Mutating a minibinder against a Clostridium DUF3783 protein

The target is a DUF3783 domain-containing protein from Clostridium.

Target sequence: MASETEKTLLIYGFNNQEEEVLKRLSDENNLPQYKVIKDDMGETTVRDILLGKAYEKKICNLPKEKVVLFNGCEDSDVMNGMKVIKDNFNEKPIFAVVTPTSIGWKFKELLEHLMQEREWYESRKKQEKR

Starting binder sequence: SSEEEAKEVLELAKKVSPEELLEIIDEVKKKGVLSEEDFQLFMPLKARLKEIGDPQEALEEFFDNVSPPQKEEMLKFFKKVIKEKLSQ

All structures and binding effects described here come from computation rather than measurement.

1. What happens when the starting binder, the current lead, receives K30T, F39H and Q70W? Result: The variant is predicted to diminish binding sharply and has no reliable bound structure. In the lead, K30 rests on target P100, Q70 on target E117, and F39, in helix 3, on target D75, V78, M79 and M82. Polar histidine may suit that mostly oily patch poorly, although any of the mutations could be responsible.

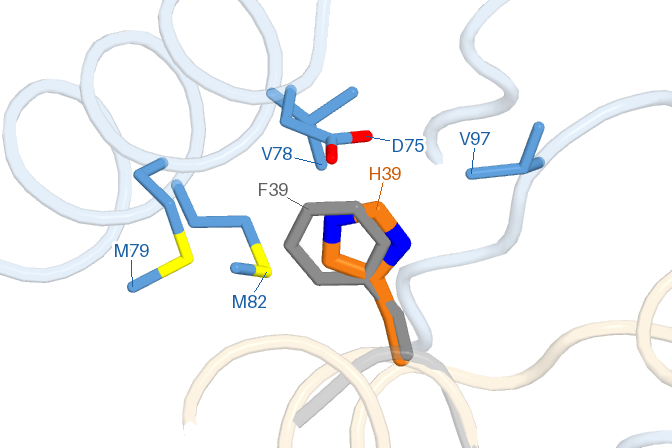
F39H beside target D75, V78, M79, M82 and V97, with the old side chain gray, the new one orange and target residues blue. Each close-up shows one of several predicted models, with close polar atoms joined by dashes; the text follows the consensus of the predictions, so the two can differ.

2. How does the binder fare with E36K and F39Q? Result: Together they are predicted to diminish binding greatly, and the model cannot place the binder with confidence. E36, in helix 3, forms salt bridges with target K86 and K92, so a lysine would probably be repelled. Glutamine at 39 also replaces a nonpolar ring with an amide.

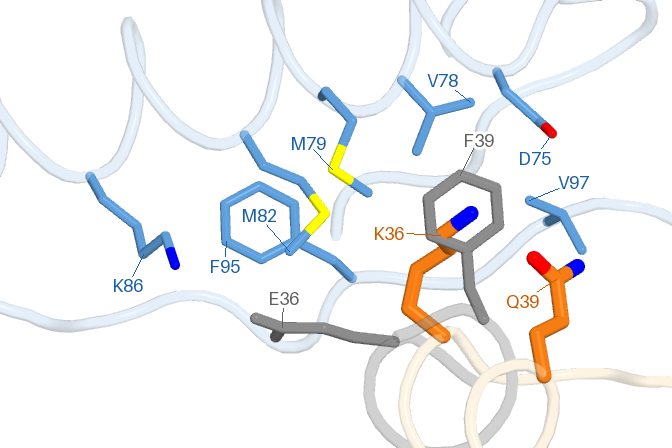
E36K and F39Q near target V78, M79, M82, K86 and F95.

3. What do E36F and F39L do? Result: This pair is predicted to diminish binding severely, again leaving the pose uncertain. Both new side chains are hydrophobic, but phenylalanine cannot pair with the target's lysines, and leucine may fill the space against target V78, M79 and M82 less well than a ring.

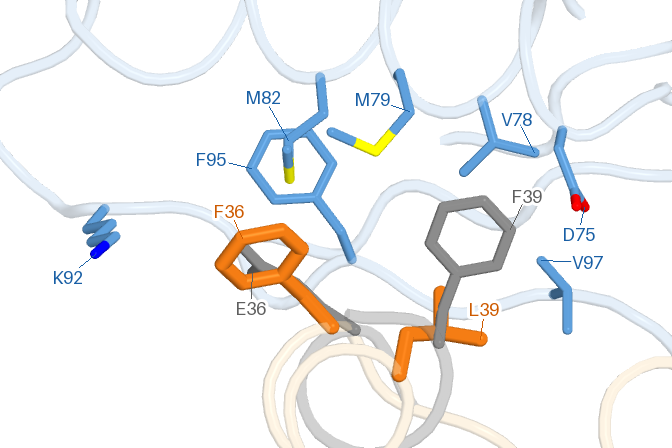
E36F and F39L near target V78, M79, M82, K92 and F95.

4. What follows from L34M, E36K and K46L? Result: Predicted binding diminishes steeply, with no dependable complex. In the lead, loop residue L34 lies against target strand residue V97 and hydrogen bonds to it backbone to backbone, while K46 only grazes target D75. The charge reversal at 36 is a plausible cause, but it is not tested alone.

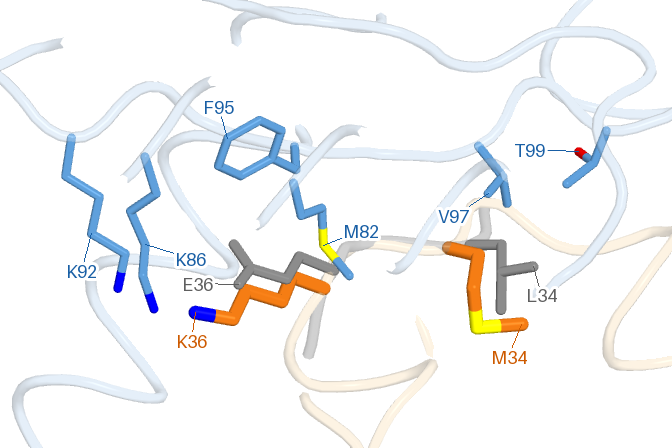
E36K and L34M with target M82, K86, K92, F95, V97 and T99.

5. How do K30A, V33K and P69L affect the lead? Result: They are predicted to diminish binding by a wide margin, and no convincing pose emerges. Loop residue V33 sits against target W105, L110 and H113, a largely nonpolar surface where a charge is likely to be costly. The variant also alters the residues that touch target P100 and W120.

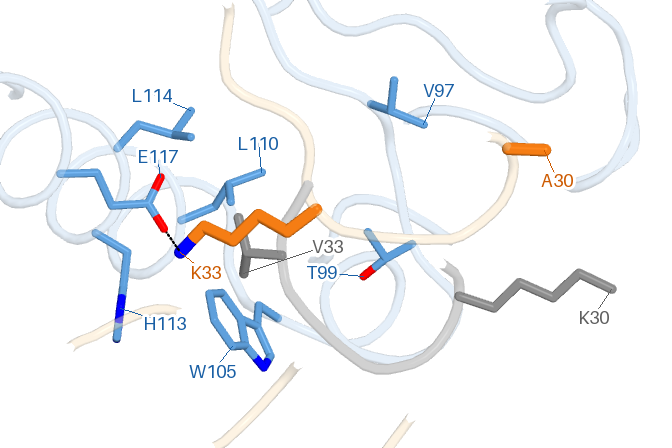
V33K and K30A with target T99, W105, L110 and H113.

6. What is the effect of S35L, E36M and S67R? Result: The trio is predicted to diminish binding heavily, and its placement is unresolved. Leucine cannot make the side-chain hydrogen bond from S35 to target E117, and methionine lacks the charge of E36. Arginine may also crowd target W120 and Y121, where the small S67 fits.

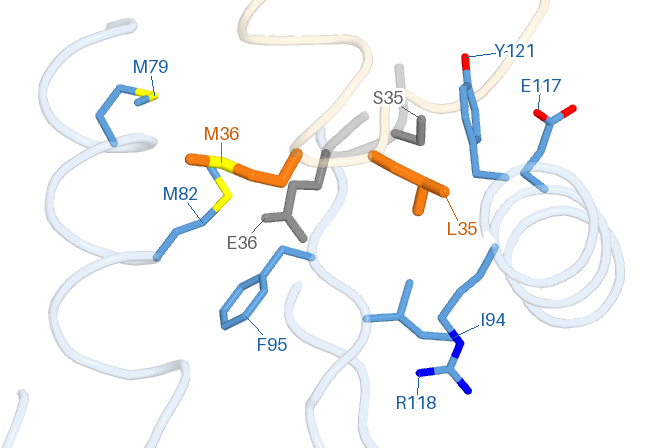
E36M and S35L with target M82, F95, E117 and Y121.

7. What happens with G32V, E37Q and E72K? Result: The variant is predicted to boost binding and becomes the current lead. V32 keeps the loop's backbone hydrogen bond to target T99, Q37 still leans on target Y121, and position 72 has no lasting target contact. V33 loses target L110 and H113, and Q70 slips off target E117, so contacts do not explain the gain. Valine may stiffen the loop, or reduced negative charge may help near E117.

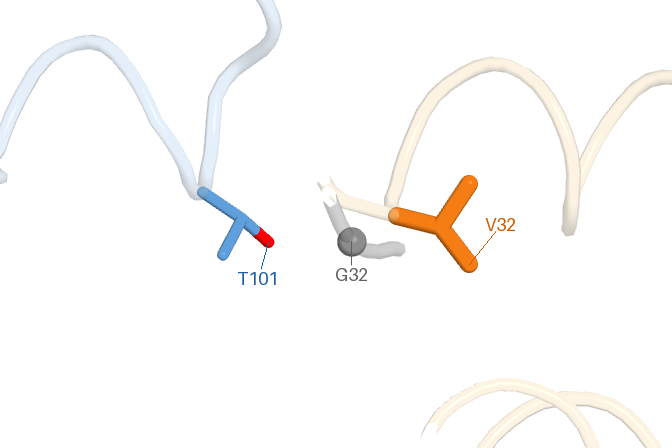
G32V beside target T101.

8. What does M43Q do alone? Result: Predicted binding is essentially unchanged, and the lead keeps M43. This helix 3 methionine lies against target M79, whereas glutamine only brushes target D75 and M79. The methionine contact seems to contribute little here.

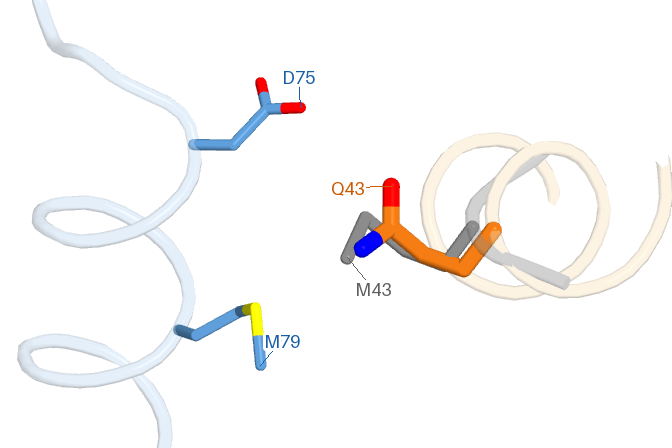
M43Q with target D75 and M79.

9. How does V66L change things? Result: This mutation is predicted to boost binding, giving a new lead. Like valine, leucine at this loop position only skims target W120 and Y121, though it also reaches target R124. Elsewhere, K30, V33 and F39 gain packing on target P100, H113 and V97, respectively, while S35 loses its bond to target E117 and S67 leaves target Y121. The benefit may come from a small shift in how the binder sits.

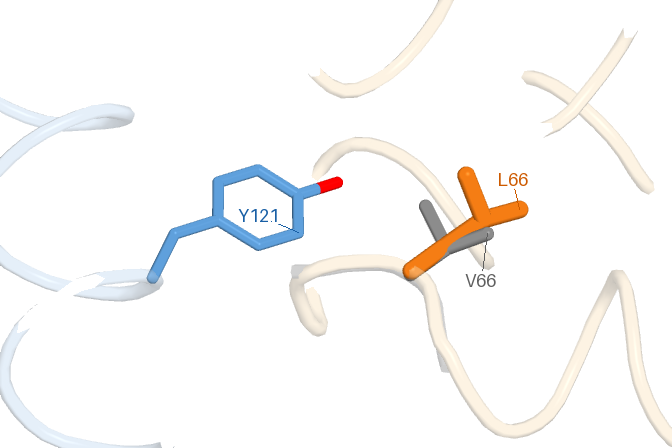
V66L next to target Y121.

10. What comes of F39Y, F42M and M43Q? Result: The combination is predicted to diminish binding substantially. Y39 gains a hydrogen bond to target D75 but loses packing on target M82. Q43 scarcely reaches D75, position 42 has no stable target contact, and D64 loses its backbone bond to target R124. As M43Q was neutral earlier, suspicion falls on the added hydroxyl at 39 or on changed packing within the binder at 42.

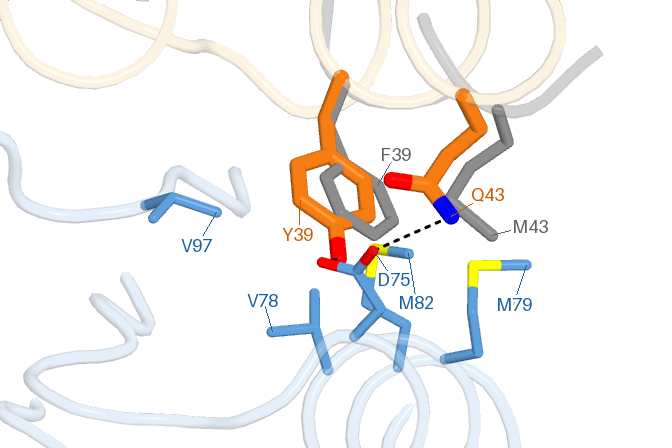
F39Y and M43Q with target D75, V78, M79, M82 and V97.

11. How does the lead respond to K30L, L66D and Q70S? Result: These are predicted to diminish binding drastically, with no trustworthy pose. In the lead, K30 packs against target P100 and Q70 lightly touches target H113 and E117. Aspartate at 66 puts a charge near target W120 and Y121, where leucine had helped, and is one possible cause.

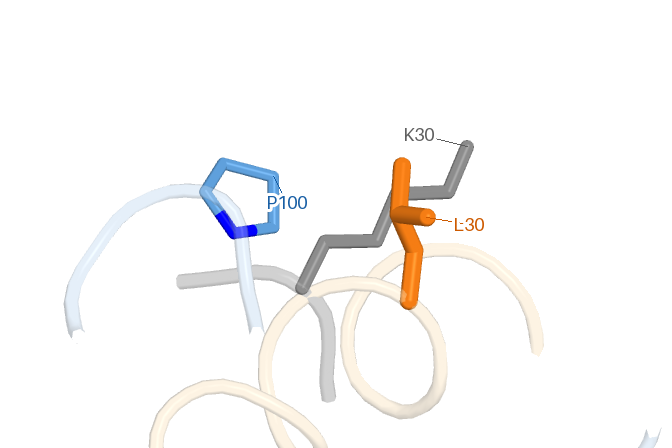
K30L beside target P100, with the variant laid onto the earlier design's pose.

12. What do K7E, K31W and Q40M bring? Result: They are predicted to boost binding, and all pass into the current lead. W31, in helix 2, keeps the backbone bond to target T101, adds one to target T99 and packs against target P100. M40 settles on target M79, whereas glutamine only grazed target M82 and K86. Position 7 is outside the interface. The new nonpolar contacts plausibly outweigh packing lost by K30, V33 and L34.

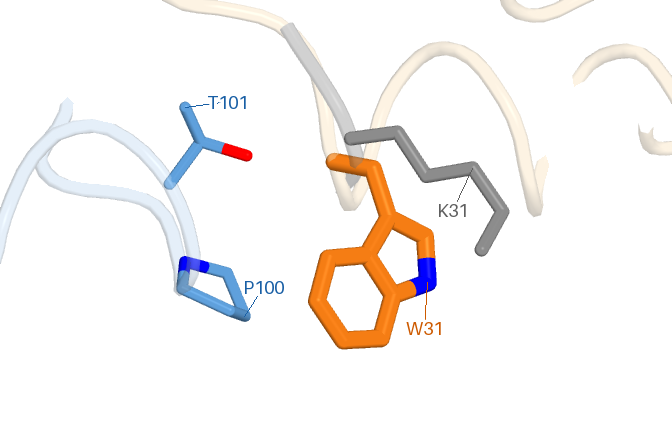
K31W with target P100 and T101.

13. What is the outcome of V32Y? Result: On its own, it is predicted to diminish binding strongly. The backbone bond to target T99 survives, and L34 and S35 even regain contacts. However, D38 and L41 part from target Y121, and S67 loses a hydrogen bond to target E117. The bulky ring may push the binder away from that target helix.

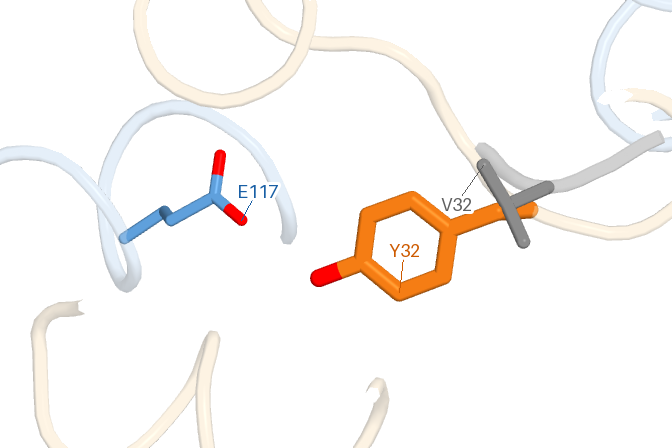
V32Y with target E117.

14. How do I24V and M43Q perform together? Result: The pair is predicted to boost binding and becomes the current lead. Q43 trades packing on target M79 for a hydrogen bond to target D75, and F39 regains target V97, although D38 and L41 lose target Y121. Glutamine may be more useful now that M40 covers M79. Alternatively, V24, which has no steady target contact, may adjust the binder's fold.

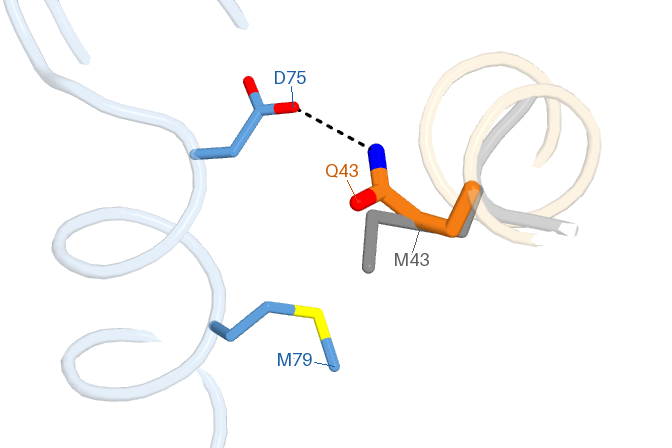
M43Q near target D75 and M79.

15. What does F39V do? Result: This single mutation is predicted to diminish binding greatly, leaving no credible pose. F39 spans target D75, V78, M79, M82 and V97. Valine is nonpolar but much shorter, so the patch appears to need size and shape as well as hydrophobicity.

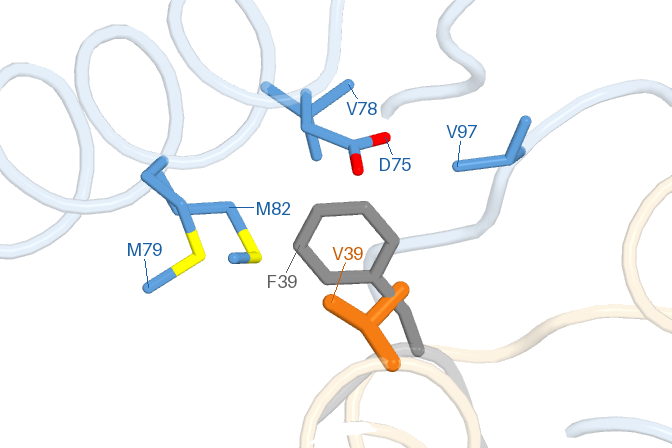
F39V with target D75, V78, M79, M82 and V97.

16. What happens with M40L, N65S and L66R? Result: The variant is predicted to diminish binding. L40 still rests on target M79, and R66 gains packing and a hydrogen bond with target Y121. However, S65 loses the bonds that N65, in helix 4, makes to Y121 and target R124. The bonds from D64 to R124 and from Q43 to target D75 also go. These polar losses probably exceed what arginine adds.

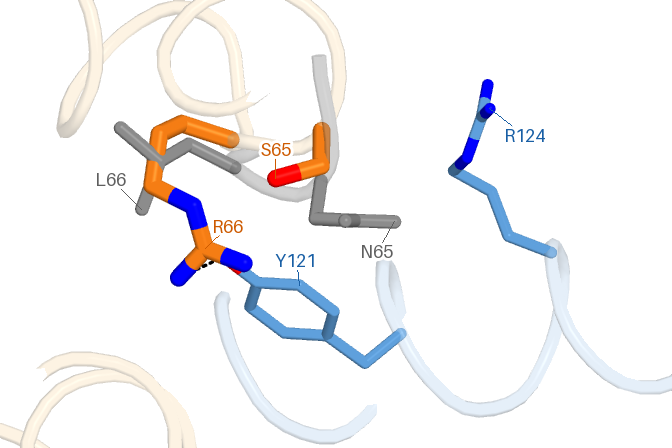
N65S and L66R with target Y121 and R124.

17. What is the effect of E36V, M40F and Q70K? Result: Together these are predicted to diminish binding. V36 keeps its packing on target M82 and F95 and its backbone bond to F95, but forfeits the salt bridges to target K86 and K92. F40 covers target M79 and M82, while K70 stays peripheral. F39 also loses target V97, and Q43 its bond to target D75. The missing charge is a likely contributor.

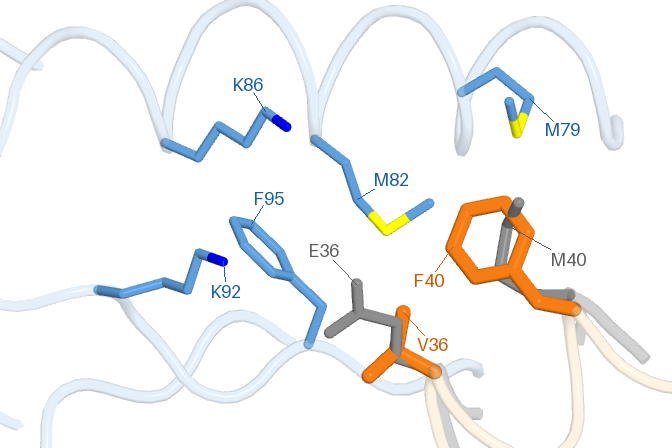
E36V and M40F with target M79, M82, K86, K92 and F95.

18. How does the lead fare with W31G? Result: The mutation is predicted to diminish binding sharply. Glycine retains the backbone bond to target T101 but loses the bond to target T99 and the packing on target P100. V33 also leaves T101 and target S102, and contacts regained by K30, L34 and S35 do not compensate. Tryptophan seems to provide both surface contact and support for the following loop.

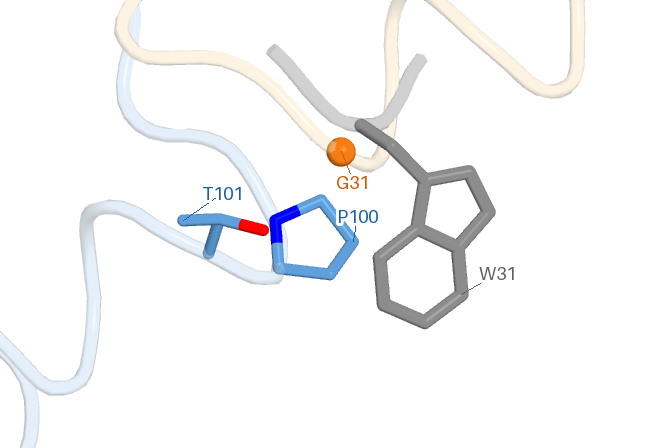
W31G beside target P100 and T101.

19. What follows from L34A, Q37E and D38Y? Result: They are predicted to diminish binding by a large amount. A34 keeps the backbone bond to target V97 but no longer packs against it, and E37 still lies on target Y121. Y38 removes a like-charge pairing with target E117, and Q70 gains a bond there, while W31 and Q43 lose bonds to target T99 and D75. Lost leucine packing is a plausible cause, though it is not isolated.

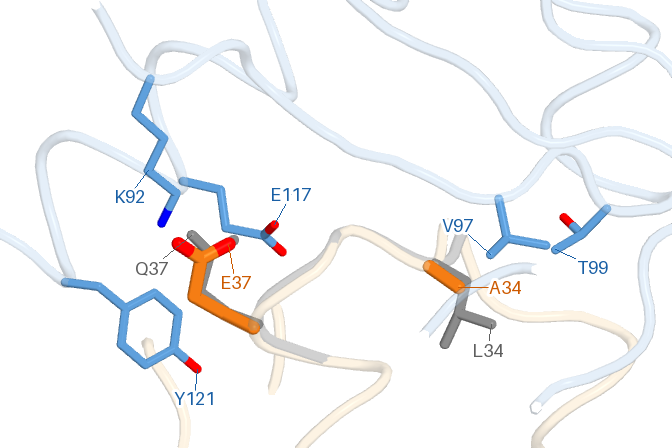
L34A and Q37E with target K92, V97, T99, E117 and Y121.

The best design overall is variant 14, which carries K7E, I24V, K31W, G32V, E37Q, Q40M, M43Q, V66L and E72K. It has a confidently modelled interface and is predicted to bind far better than the starting binder.

Final binder sequence: SSEEEAEEVLELAKKVSPEELLEVIDEVKKWVVLSEQDFMLFQPLKARLKEIGDPQEALEEFFDNLSPPQKKEMLKFFKKVIKEKLSQ

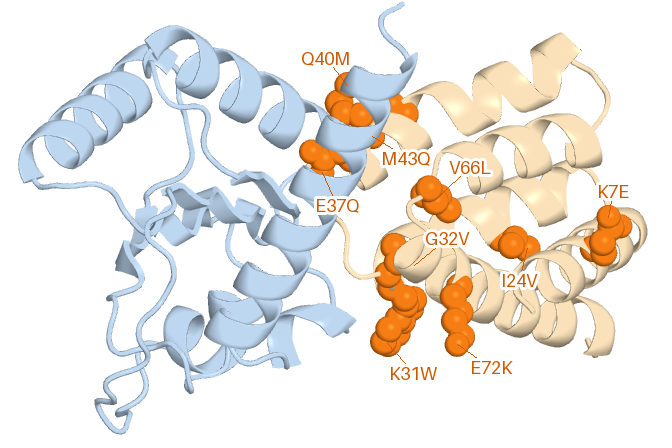
The final complex, with the target pale blue, the binder pale orange and side chains that differ from the start as orange spheres.

For this target, the predictions favor phenylalanine at binder position 39, filling the patch around target V78, M79, M82 and V97. They favor tryptophan at 31 against target P100, a compact valine at 32 and leucine at 66. Single mutations support these choices most directly.

Combined mutations give less certain support for glutamate at 36 facing target K86 and K92, nonpolar V33 and L34 against target W105 and V97, and methionine at 40 on target M79. They also suggest hydrogen-bonding amides at 43 and 65, for target D75 and R124. Backbone bonds from binder positions 31, 32, 34 and 36 run along the target from F95 to T101, but preserving them is not enough.

The predictions argue against shrinking F39, stripping W31 to glycine or putting a bulky ring at 32. More tentatively, they disfavor polar groups at 39, charges at 33 or 66, shortening L34, and removing or reversing the negative charge at 36.